The binder, an antibody Fv, covered a largely helical, alanine-rich surface and an adjoining loop on a bacterial thiamine-binding protein domain-containing protein. All structures and outcomes described here came from computation, not from experiment.

Target sequence: MLAEIQVSPRPSGTDDDRYAHVDAAIAVIESSGLVHEVGAMGTTVQGSPDEIWPLLRAVHEATLAAGADGVTSVIKVGQARGDAGPSILDLVGKFRRGSGECAPAAD

Starting design: VH: EVQLVESGAEVKKPGSSVKVSCKASGYTSKLDAIHWVRQAPGQGLEWMGGILLVGDQTYYAQKFQGRVTITADESTSTAYMELSSLRSEDTAVYYCARINVWKTTAFDVWGQGTTVTVSS VL: QSALTQPASVSGSLGQSVTISCTGTSSDVENLLHLSWYQQHPGKAPNLMIYETTRASGVSNRFSGSKSGNTASLTISGLQAEDEADYYCSSPWPGFRHVFGGGTKLTVL

A model of the two together, with the target as the first chain:
């Protein structure tokens, strides 16, 4: 299963750390140990449905836990029957520069 | 500075349950995670599960799925681990440990451990 | 059947250096980027020594961590009697899970 989540917290951060609340959301994804790719407009995550769905909630709520007054999130999910869907690498591997920019994760 | 203080040692009969508490002193955040790690006598460390407070998410090792319940009470800064249907092989020291998700994926603070003895 | 393999024991004399290895069994994560090391004395809780290659607060500079491929290493230089302990590596695993190595007993001769 693949998901892409873009969080838009209000405010995005503090006067001293402009994107603090967005960075809290990314920290939750990094802590999940799942294969992911941080993009300019959102973060793509790869995992099982039982890993992805709770993670999406935690990522969304992390912005509020960090101090945002509200958040709007855009979420795209892709899932194939029997876990037969493509990986992030299957979709983007041919376009990557030499060394990978995708954060590693365990199976 | 965060410290974790666990509840006292317990002696239990097979088939019963045990609930170990882990109280944090100092600041706790919804971005903290509290995990439970046990160690049977003469054995290594075994991860059991944890709770990520943001999103109210719990995670369990497959071995303990269905027997372990991890909860947290934010008002008292206390996490709990309950292990049911106890067997003699559950005799171990039970540690709670913290991850500060902002800074690390490592267990940077540990409780002192709670000895649970399961015997007839 | 840990996914992280450590030697069961290592030994060294006072003042020597020793290295404890921790080898991953899955290459799909490409490396042990977030691997950590813990020291445990008998009857006490584990203590974080190294996170990735950074020493935890208060840890002697005699302890260092390194990684090559799917093997992480803890090196202890200038061995002292108090270094005699059990040492564990640990890594995060998908879904906020964690795995410990089997542990290595360090004996100081």
């Amino acid at each position: 299963m693949l998901a892409e989540i873009q969080v838009s917290p209000r405010p995005s951060g503090t006067d001293d750390d402009r994107y603090a609340h967005v960075d809290a959301a990314i920290a939750v994804i990094e802590s999940s140990g799942l294969v992911h790719e941080v993009g300019a407009m959102g973060t793509t995550v790869q995992g099982s449905p039982d890993e992805i769905w709770p993670l999406l909630r935690a990522v969304h709520e992390a912005t509020l836990a960090a101090g945002a007054d509200g958040v709007t999130s855009v979420i795209k999910v892709g899932q194939a029957r029997g876990d037969a869907g493509p990986s992030i690498l299957d979709l983007v591997g041919k376009f990557r520069r030499g060394s990978g920019e995708c954060a590693p994760a365990a199976d | 500075e965060v410290q974790l203080v666990e509840s006292g040692a317990e002696v239990k009969k097979p088939g019963s349950s045990v609930k170990v508490s882990c109280k944090a002193s100092g600041y706790t955040s919804k971005l903290d995670a509290i995990h439970w790690v046990r160690q049977a006598p003469g054995q290594g460390l075994e991860w059991m599960g944890g709770i990520l407070l943001v999103g109210d998410q719990t995670y369990y090792a497959q071995k303990f799925q269905g027997r372990v319940t991890i909860t947290a009470d934010e008002s008292t800064s206390t996490a709990y681990m309950e292990l049911s249907s106890l067997r003699s092989e559950d005799t171990a020291v039970y540690y709670c440990a913290r991850i500060n998700v902002w800074k690390t994926t490592a267990f940077d603070v540990w409780g002192q451990g709670t000895t649970v003895t399961v015997s007839s | 059947q840990s996914a992280l393999t450590q030697p069961a024991s290592v030994s060294g004399s006072l003042g020597q250096s020793v290295t404890i290895s921790c080898t991953g069994t899955s290459s799909d994560v490409e490396n042990l980027l977030h691997l950590s090391w813990y020291q445990q004395h008998p009857g006490k809780a584990p203590n974080l020594m190294i996170y990735e290659t950074t020493r935890a607060s208060g840890v002697s500079n005699r302890f260092s961590g390194s990684k090559s491929g799917n093997t992480a290493s803890l090196t202890i230089s200038g061995l002292q009697a108090e270094d005699e302990a059990d040492y564990y590596c640990s890594s995060p695993w998908p879904g906020f899970r964690h795995v410990f190595g089997g542990g290595t007993k360090l004996t100081v001769l």

Heavy- and light-chain residues carry the prefixes H: and L:, and target residues carry none. Numbering is sequential along each chain. Each mutant was made from, and compared with, the best design so far, termed the incumbent.

H:W102R + L:L33K ranked far higher than the starting design and became the incumbent. The start could not be placed reliably on the target, whereas the mutant could. In CDR-H3, H:R102 grazed A20, A24, A27 and A66, while L:K33 in CDR-L1 made no stable contact. These sparse contacts did not reveal which mutation mattered.

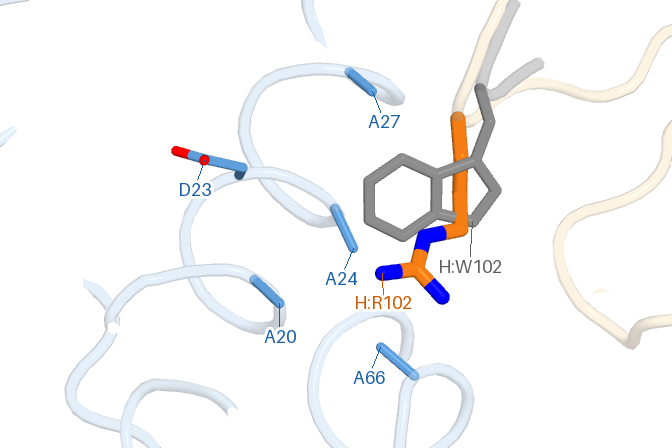
H:W102R near A20, A24, A27 and A66, with the old side chain in gray, the new one in orange and target residues in blue. Dashes in these pictures mark polar contacts in a single prediction; a bond that most other predictions lack is treated as absent in the text.

H:Q57L was predicted to be beneficial and was carried forward. Both side chains at this CDR-H2 position rested against P54, but leucine plausibly suited the nonpolar proline ring better. Elsewhere, H:V101 gained contact with S31, and H:R102 formed a hydrogen bond to the A20 backbone.

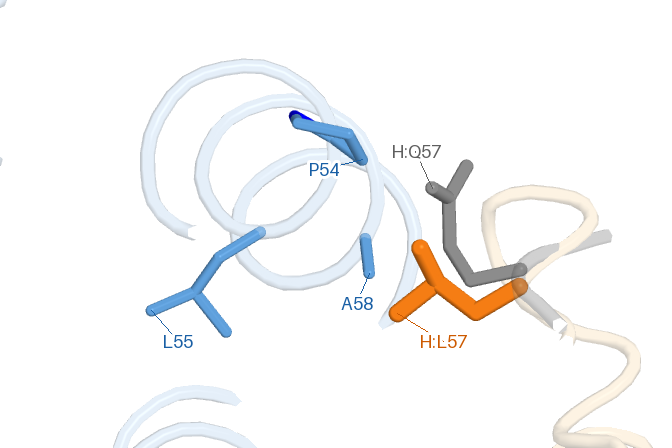
H:Q57L beside P54, L55 and A58.

H:R102K + H:T105S, both in CDR-H3, ranked lower. Lysine lay against A24 without arginine's hydrogen bond to A20, and serine lost threonine's light contact with E30 and S31. Removing either the guanidinium group or the threonine methyl could have been responsible.

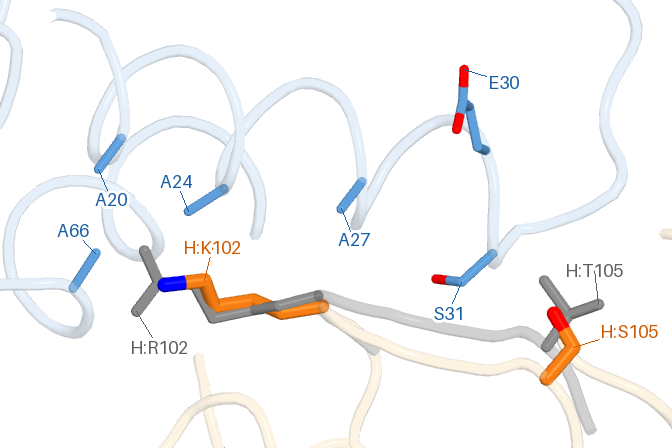
H:R102K + H:T105S with A20, A24, E30 and S31.

H:L31V + H:D56E was expected to reduce affinity. In CDR-H1, leucine had spanned A62 and A66, but the shorter valine reached only A62. Neither acidic residue at H:56 engaged the target steadily. H:R102 exchanged its A20 hydrogen bond for contact with A66, and H:V101 lost S31. Poorer nonpolar coverage was a possible cause.

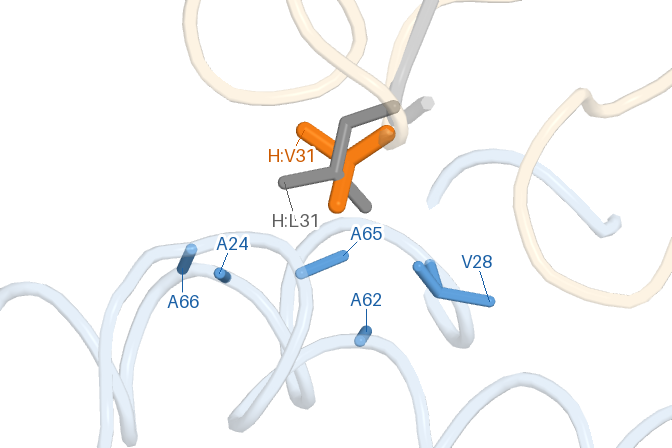
H:L31V near A62, A65 and A66.

H:V101F was predicted to be strongly deleterious. The CDR-H3 valine had fitted against A27, V28 and S31, whereas phenylalanine retained only S31. H:R102 switched its hydrogen bond from the backbone of A20 to that of A66, and H:L31 picked up A24, suggesting that the ring was too large for this part of the helix.

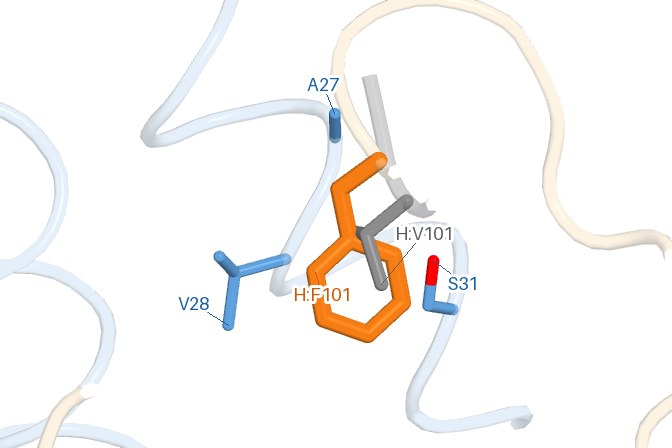
H:V101F facing A27, V28 and S31.

H:V101I + L:L35V was predicted to be neutral and was not retained. Isoleucine preserved the contacts with A27, V28 and S31, consistent with room for a slightly larger β-branched residue. Neither side chain at L:35, in CDR-L1, had a lasting target contact.

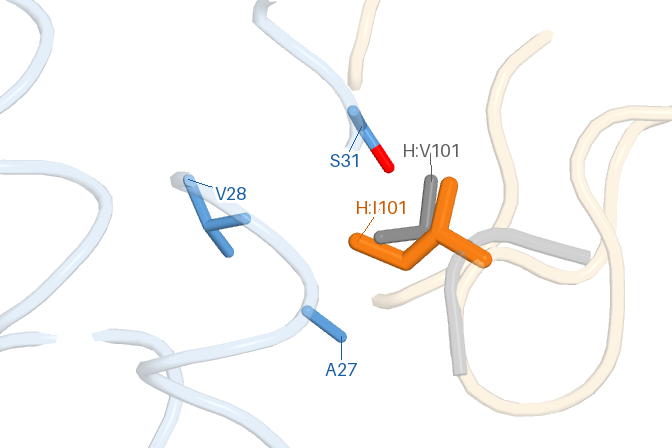
H:V101I alongside A27, V28 and S31.

H:G55Y + L:F96T ranked far lower. In CDR-H2, tyrosine lay over P54, R57 and A58, and glycine's backbone hydrogen bond to E61 disappeared. In CDR-L3, phenylalanine had covered S31, S32 and L55 and shared a backbone hydrogen bond with S32; threonine kept none of this. The binder shifted, gaining some packing but losing the bonds from L:G95 to S32 and H:R102 to A20. Tyrosine's bulk may have contributed to the displacement.

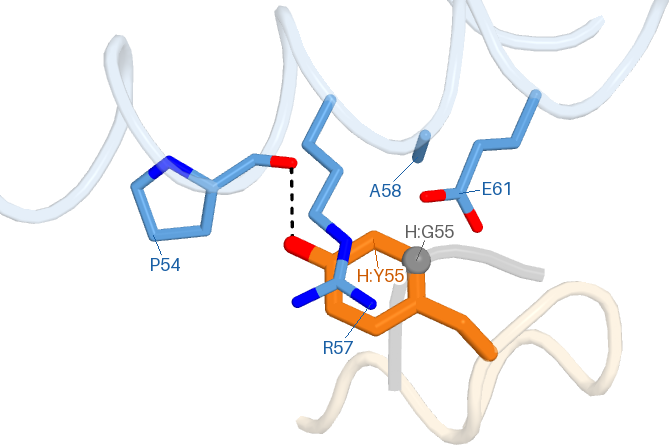
H:G55Y with P54, R57, A58 and E61.

L:G95N ranked level with the incumbent, which stayed in place. Asparagine kept the backbone hydrogen bond between this CDR-L3 position and S32, an interaction that needs no particular side chain. Its added contact with E51 brought no evident benefit.

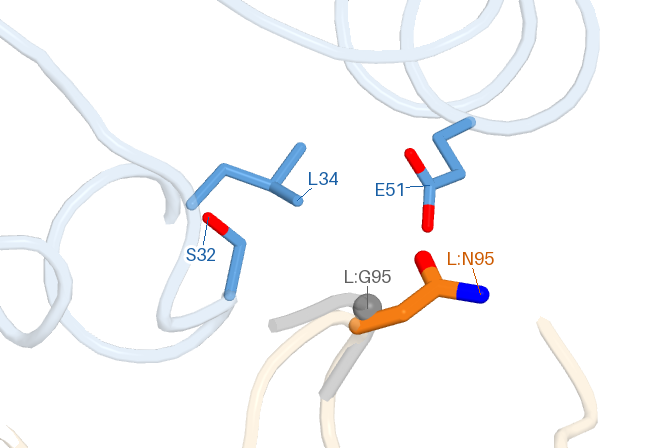
L:G95N near S32, L34 and E51.

H:L31K + H:L52F was expected to reduce affinity greatly. H:L31 had covered A62 and A66, and H:L52 in CDR-H2 had skimmed V28, but the mutant had no dependable binding orientation. A charge against the alanines or an aromatic ring near V28 might each have been disruptive.

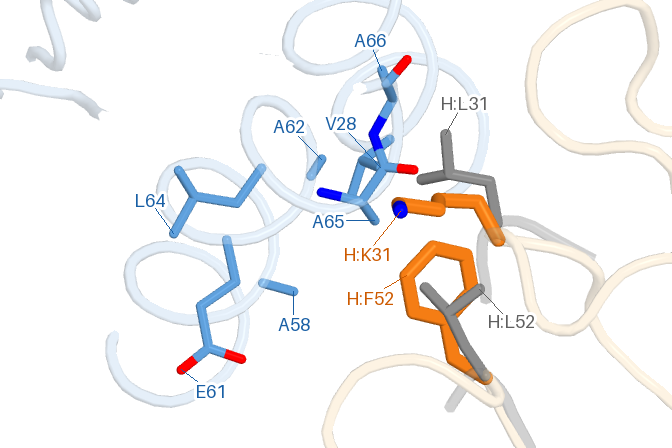
H:L31K + H:L52F laid onto the earlier design's pose, with V28, A62 and A66.

L:W93M + L:F96T ranked lower. Methionine, like tryptophan, only brushed S32 and G33. Threonine kept the backbone pairing with S32 and added a hydrogen bond there, but lost S31 and L55. New contacts of H:L52 with V28 and H:L57 with L55 apparently did not compensate for the missing ring.

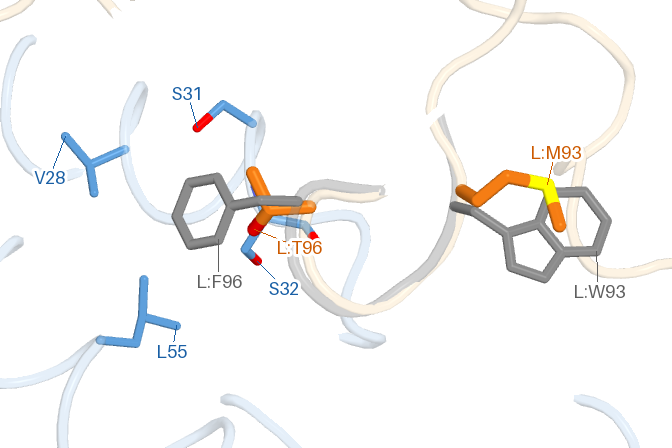
L:W93M + L:F96T with V28, S31, S32 and L55.

H:L57D was predicted to be deleterious. Leucine's packing against P54 gave way to marginal contacts with P54, L55 and A58, and H:R102 lost its bond to A20. A carboxylate is costly to desolvate and probably found no compensating partner on this nonpolar patch.

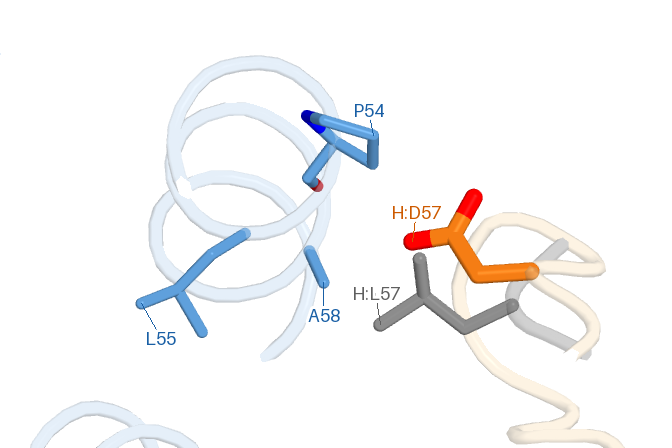
H:L57D beside P54, L55 and A58.

For H:V101I + L:G95E, affinity was expected to be reduced. Isoleucine kept V28 and S31 but this time lost A27. Glutamate preserved the backbone bond to S32 while placing its negative charge against E51. Because isoleucine at H:101 and uncharged asparagine at L:95 had been tolerated, repulsion was the likelier explanation.

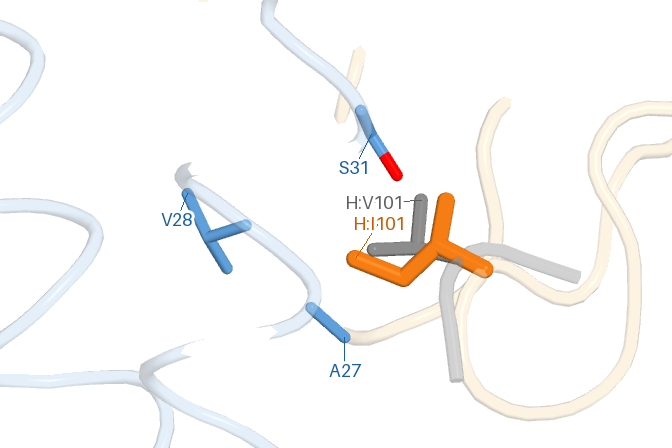
H:V101I with A27, V28 and S31.

L:P94H + L:G95N was predicted to be neutral and was not adopted. Proline had rested on G33, whereas histidine contacted L34 and hydrogen-bonded to E51. Asparagine again touched E51 and kept the S32 backbone bond, while H:V101 lost S31. The gains and losses may have cancelled.

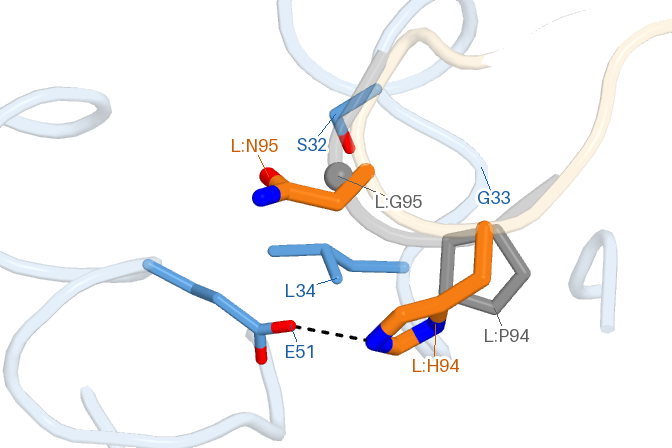
L:P94H + L:G95N near S32, G33, L34 and E51.

L:P92L + L:W93N was expected to enhance affinity, and this mutant became the incumbent. Within CDR-L3, proline had made no stable target contact, but leucine reached S31 and G33. Position L:93 remained peripheral to S32 and G33. The added packing was a plausible cause, although neither mutation was tested alone. H:R102 lost its bond to A20, which therefore appeared dispensable.

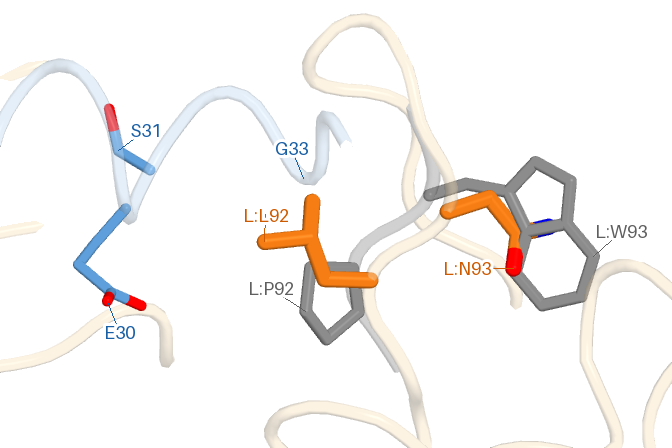
L:P92L + L:W93N with E30, S31 and G33.

H:L31R + H:G55T ranked far lower than the new incumbent. Leucine had covered A62, A65 and A66, whereas arginine formed a salt bridge with D17. Glycine had lain loosely beside R57, A58 and E61, but threonine met A62 and A65 as the binder moved. Despite new packing by H:L52 and H:V54, the latter lost E61, and H:V101 lost V28 and S31. The salt bridge seemed a poor exchange for the original fit.

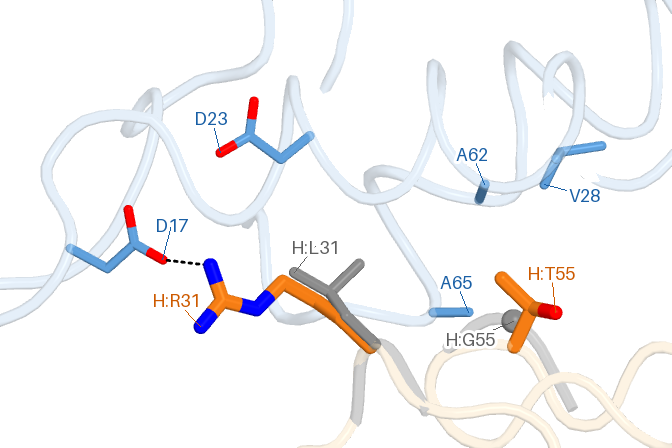
H:L31R + H:G55T with D17, A62 and A65, the old binder laid onto the new pose.

H:V54K + H:L57R was predicted to be severely deleterious. In CDR-H2, valine had sat against E61 and A62, and leucine had lightly touched P54 and A58. The mutant could not be positioned with confidence. Although E61 offered an opposite charge, long cationic side chains may have been ill suited to a largely nonpolar patch bordered by R57.

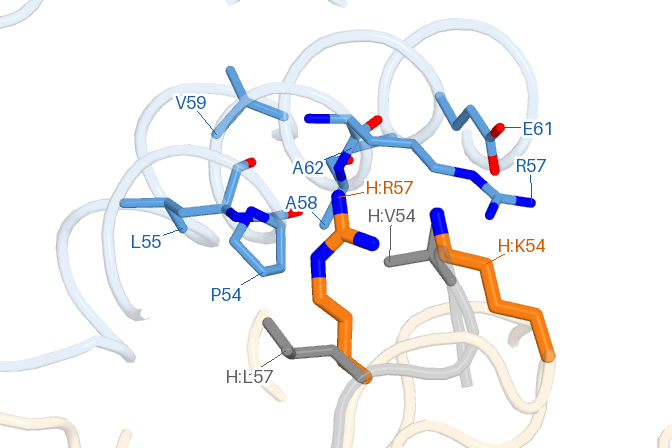
H:V54K + H:L57R laid onto the earlier design's pose, with P54, R57, A58, E61 and A62.

With H:L31A + L:F96N, a large reduction in affinity was expected. Leucine had contacted A62, A65 and A66, and phenylalanine S31, S32 and L55; without them, no reliable complex was modelled. Removing hydrophobic surface from both chains probably left too little packing, though the separate effects were unresolved.

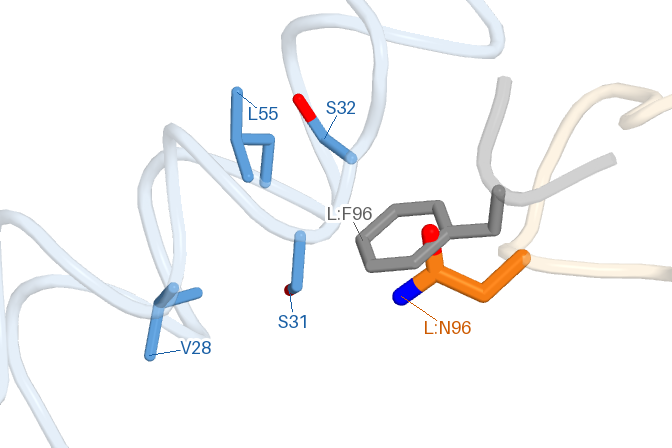
L:F96N near V28, S31, S32 and L55.

H:L52I + H:V54L ranked far lower. The faint contacts of H:52 moved from V28 and A58 to S31, and leucine at H:54 added A58 while keeping E61 and A62. H:K30 gained A65, and H:L31 lost A66. These modest changes did not explain so large a drop.

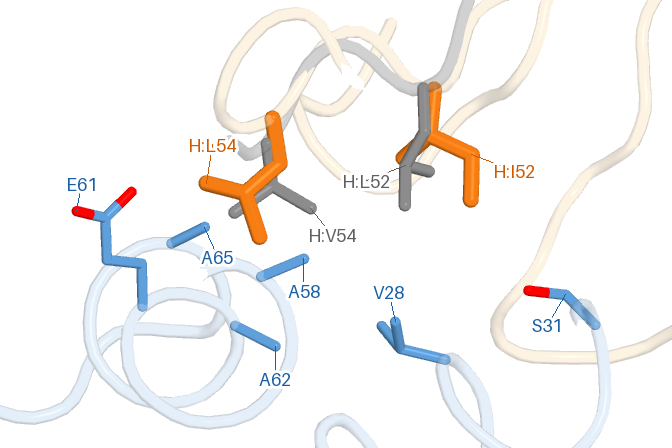
H:L52I + H:V54L with V28, S31, A58, E61 and A62.

The best design overall carried H:Q57L + H:W102R + L:L33K + L:P92L + L:W93N. It ranked far higher than the start, and its interface was predicted with moderate confidence.

Final design: VH: EVQLVESGAEVKKPGSSVKVSCKASGYTSKLDAIHWVRQAPGQGLEWMGGILLVGDLTYYAQKFQGRVTITADESTSTAYMELSSLRSEDTAVYYCARINVRKTTAFDVWGQGTTVTVSS VL: QSALTQPASVSGSLGQSVTISCTGTSSDVENLKHLSWYQQHPGKAPNLMIYETTRASGVSNRFSGSKSGNTASLTISGLQAEDEADYYCSSLNPGFRHVFGGGTKLTVL

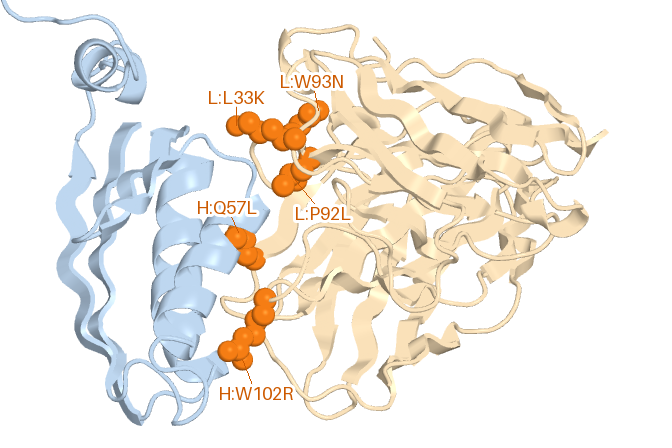
The whole final complex, with the target in pale blue, the binder in pale orange and side chains that differ from the start as orange spheres.

For this target, the predictions favored nonpolar side chains of closely matched size: H:L31 over A62, A65 and A66, H:V54 against E61 and A62, and a small β-branched residue at H:101 against A27, V28 and S31. Around the target loop, they favored L:L92 on S31 and G33 and aromatic L:F96 reaching L55, with L:95 and L:96 pairing with the S32 backbone. H:T105 on S31 and a hydrogen bond from L:H34 to E30 completed the interface. At its margins, leucine was preferred to glutamine or aspartate at H:57, and arginine was retained at H:102.

The predictions argued directly against phenylalanine at H:101 and aspartate at H:57. On the less certain evidence of paired mutations, they also disfavored shorter or charged residues at H:31, replacement of H:L52, H:V54 or H:G55, an acid at L:95 beside E51, and loss of the ring at L:96.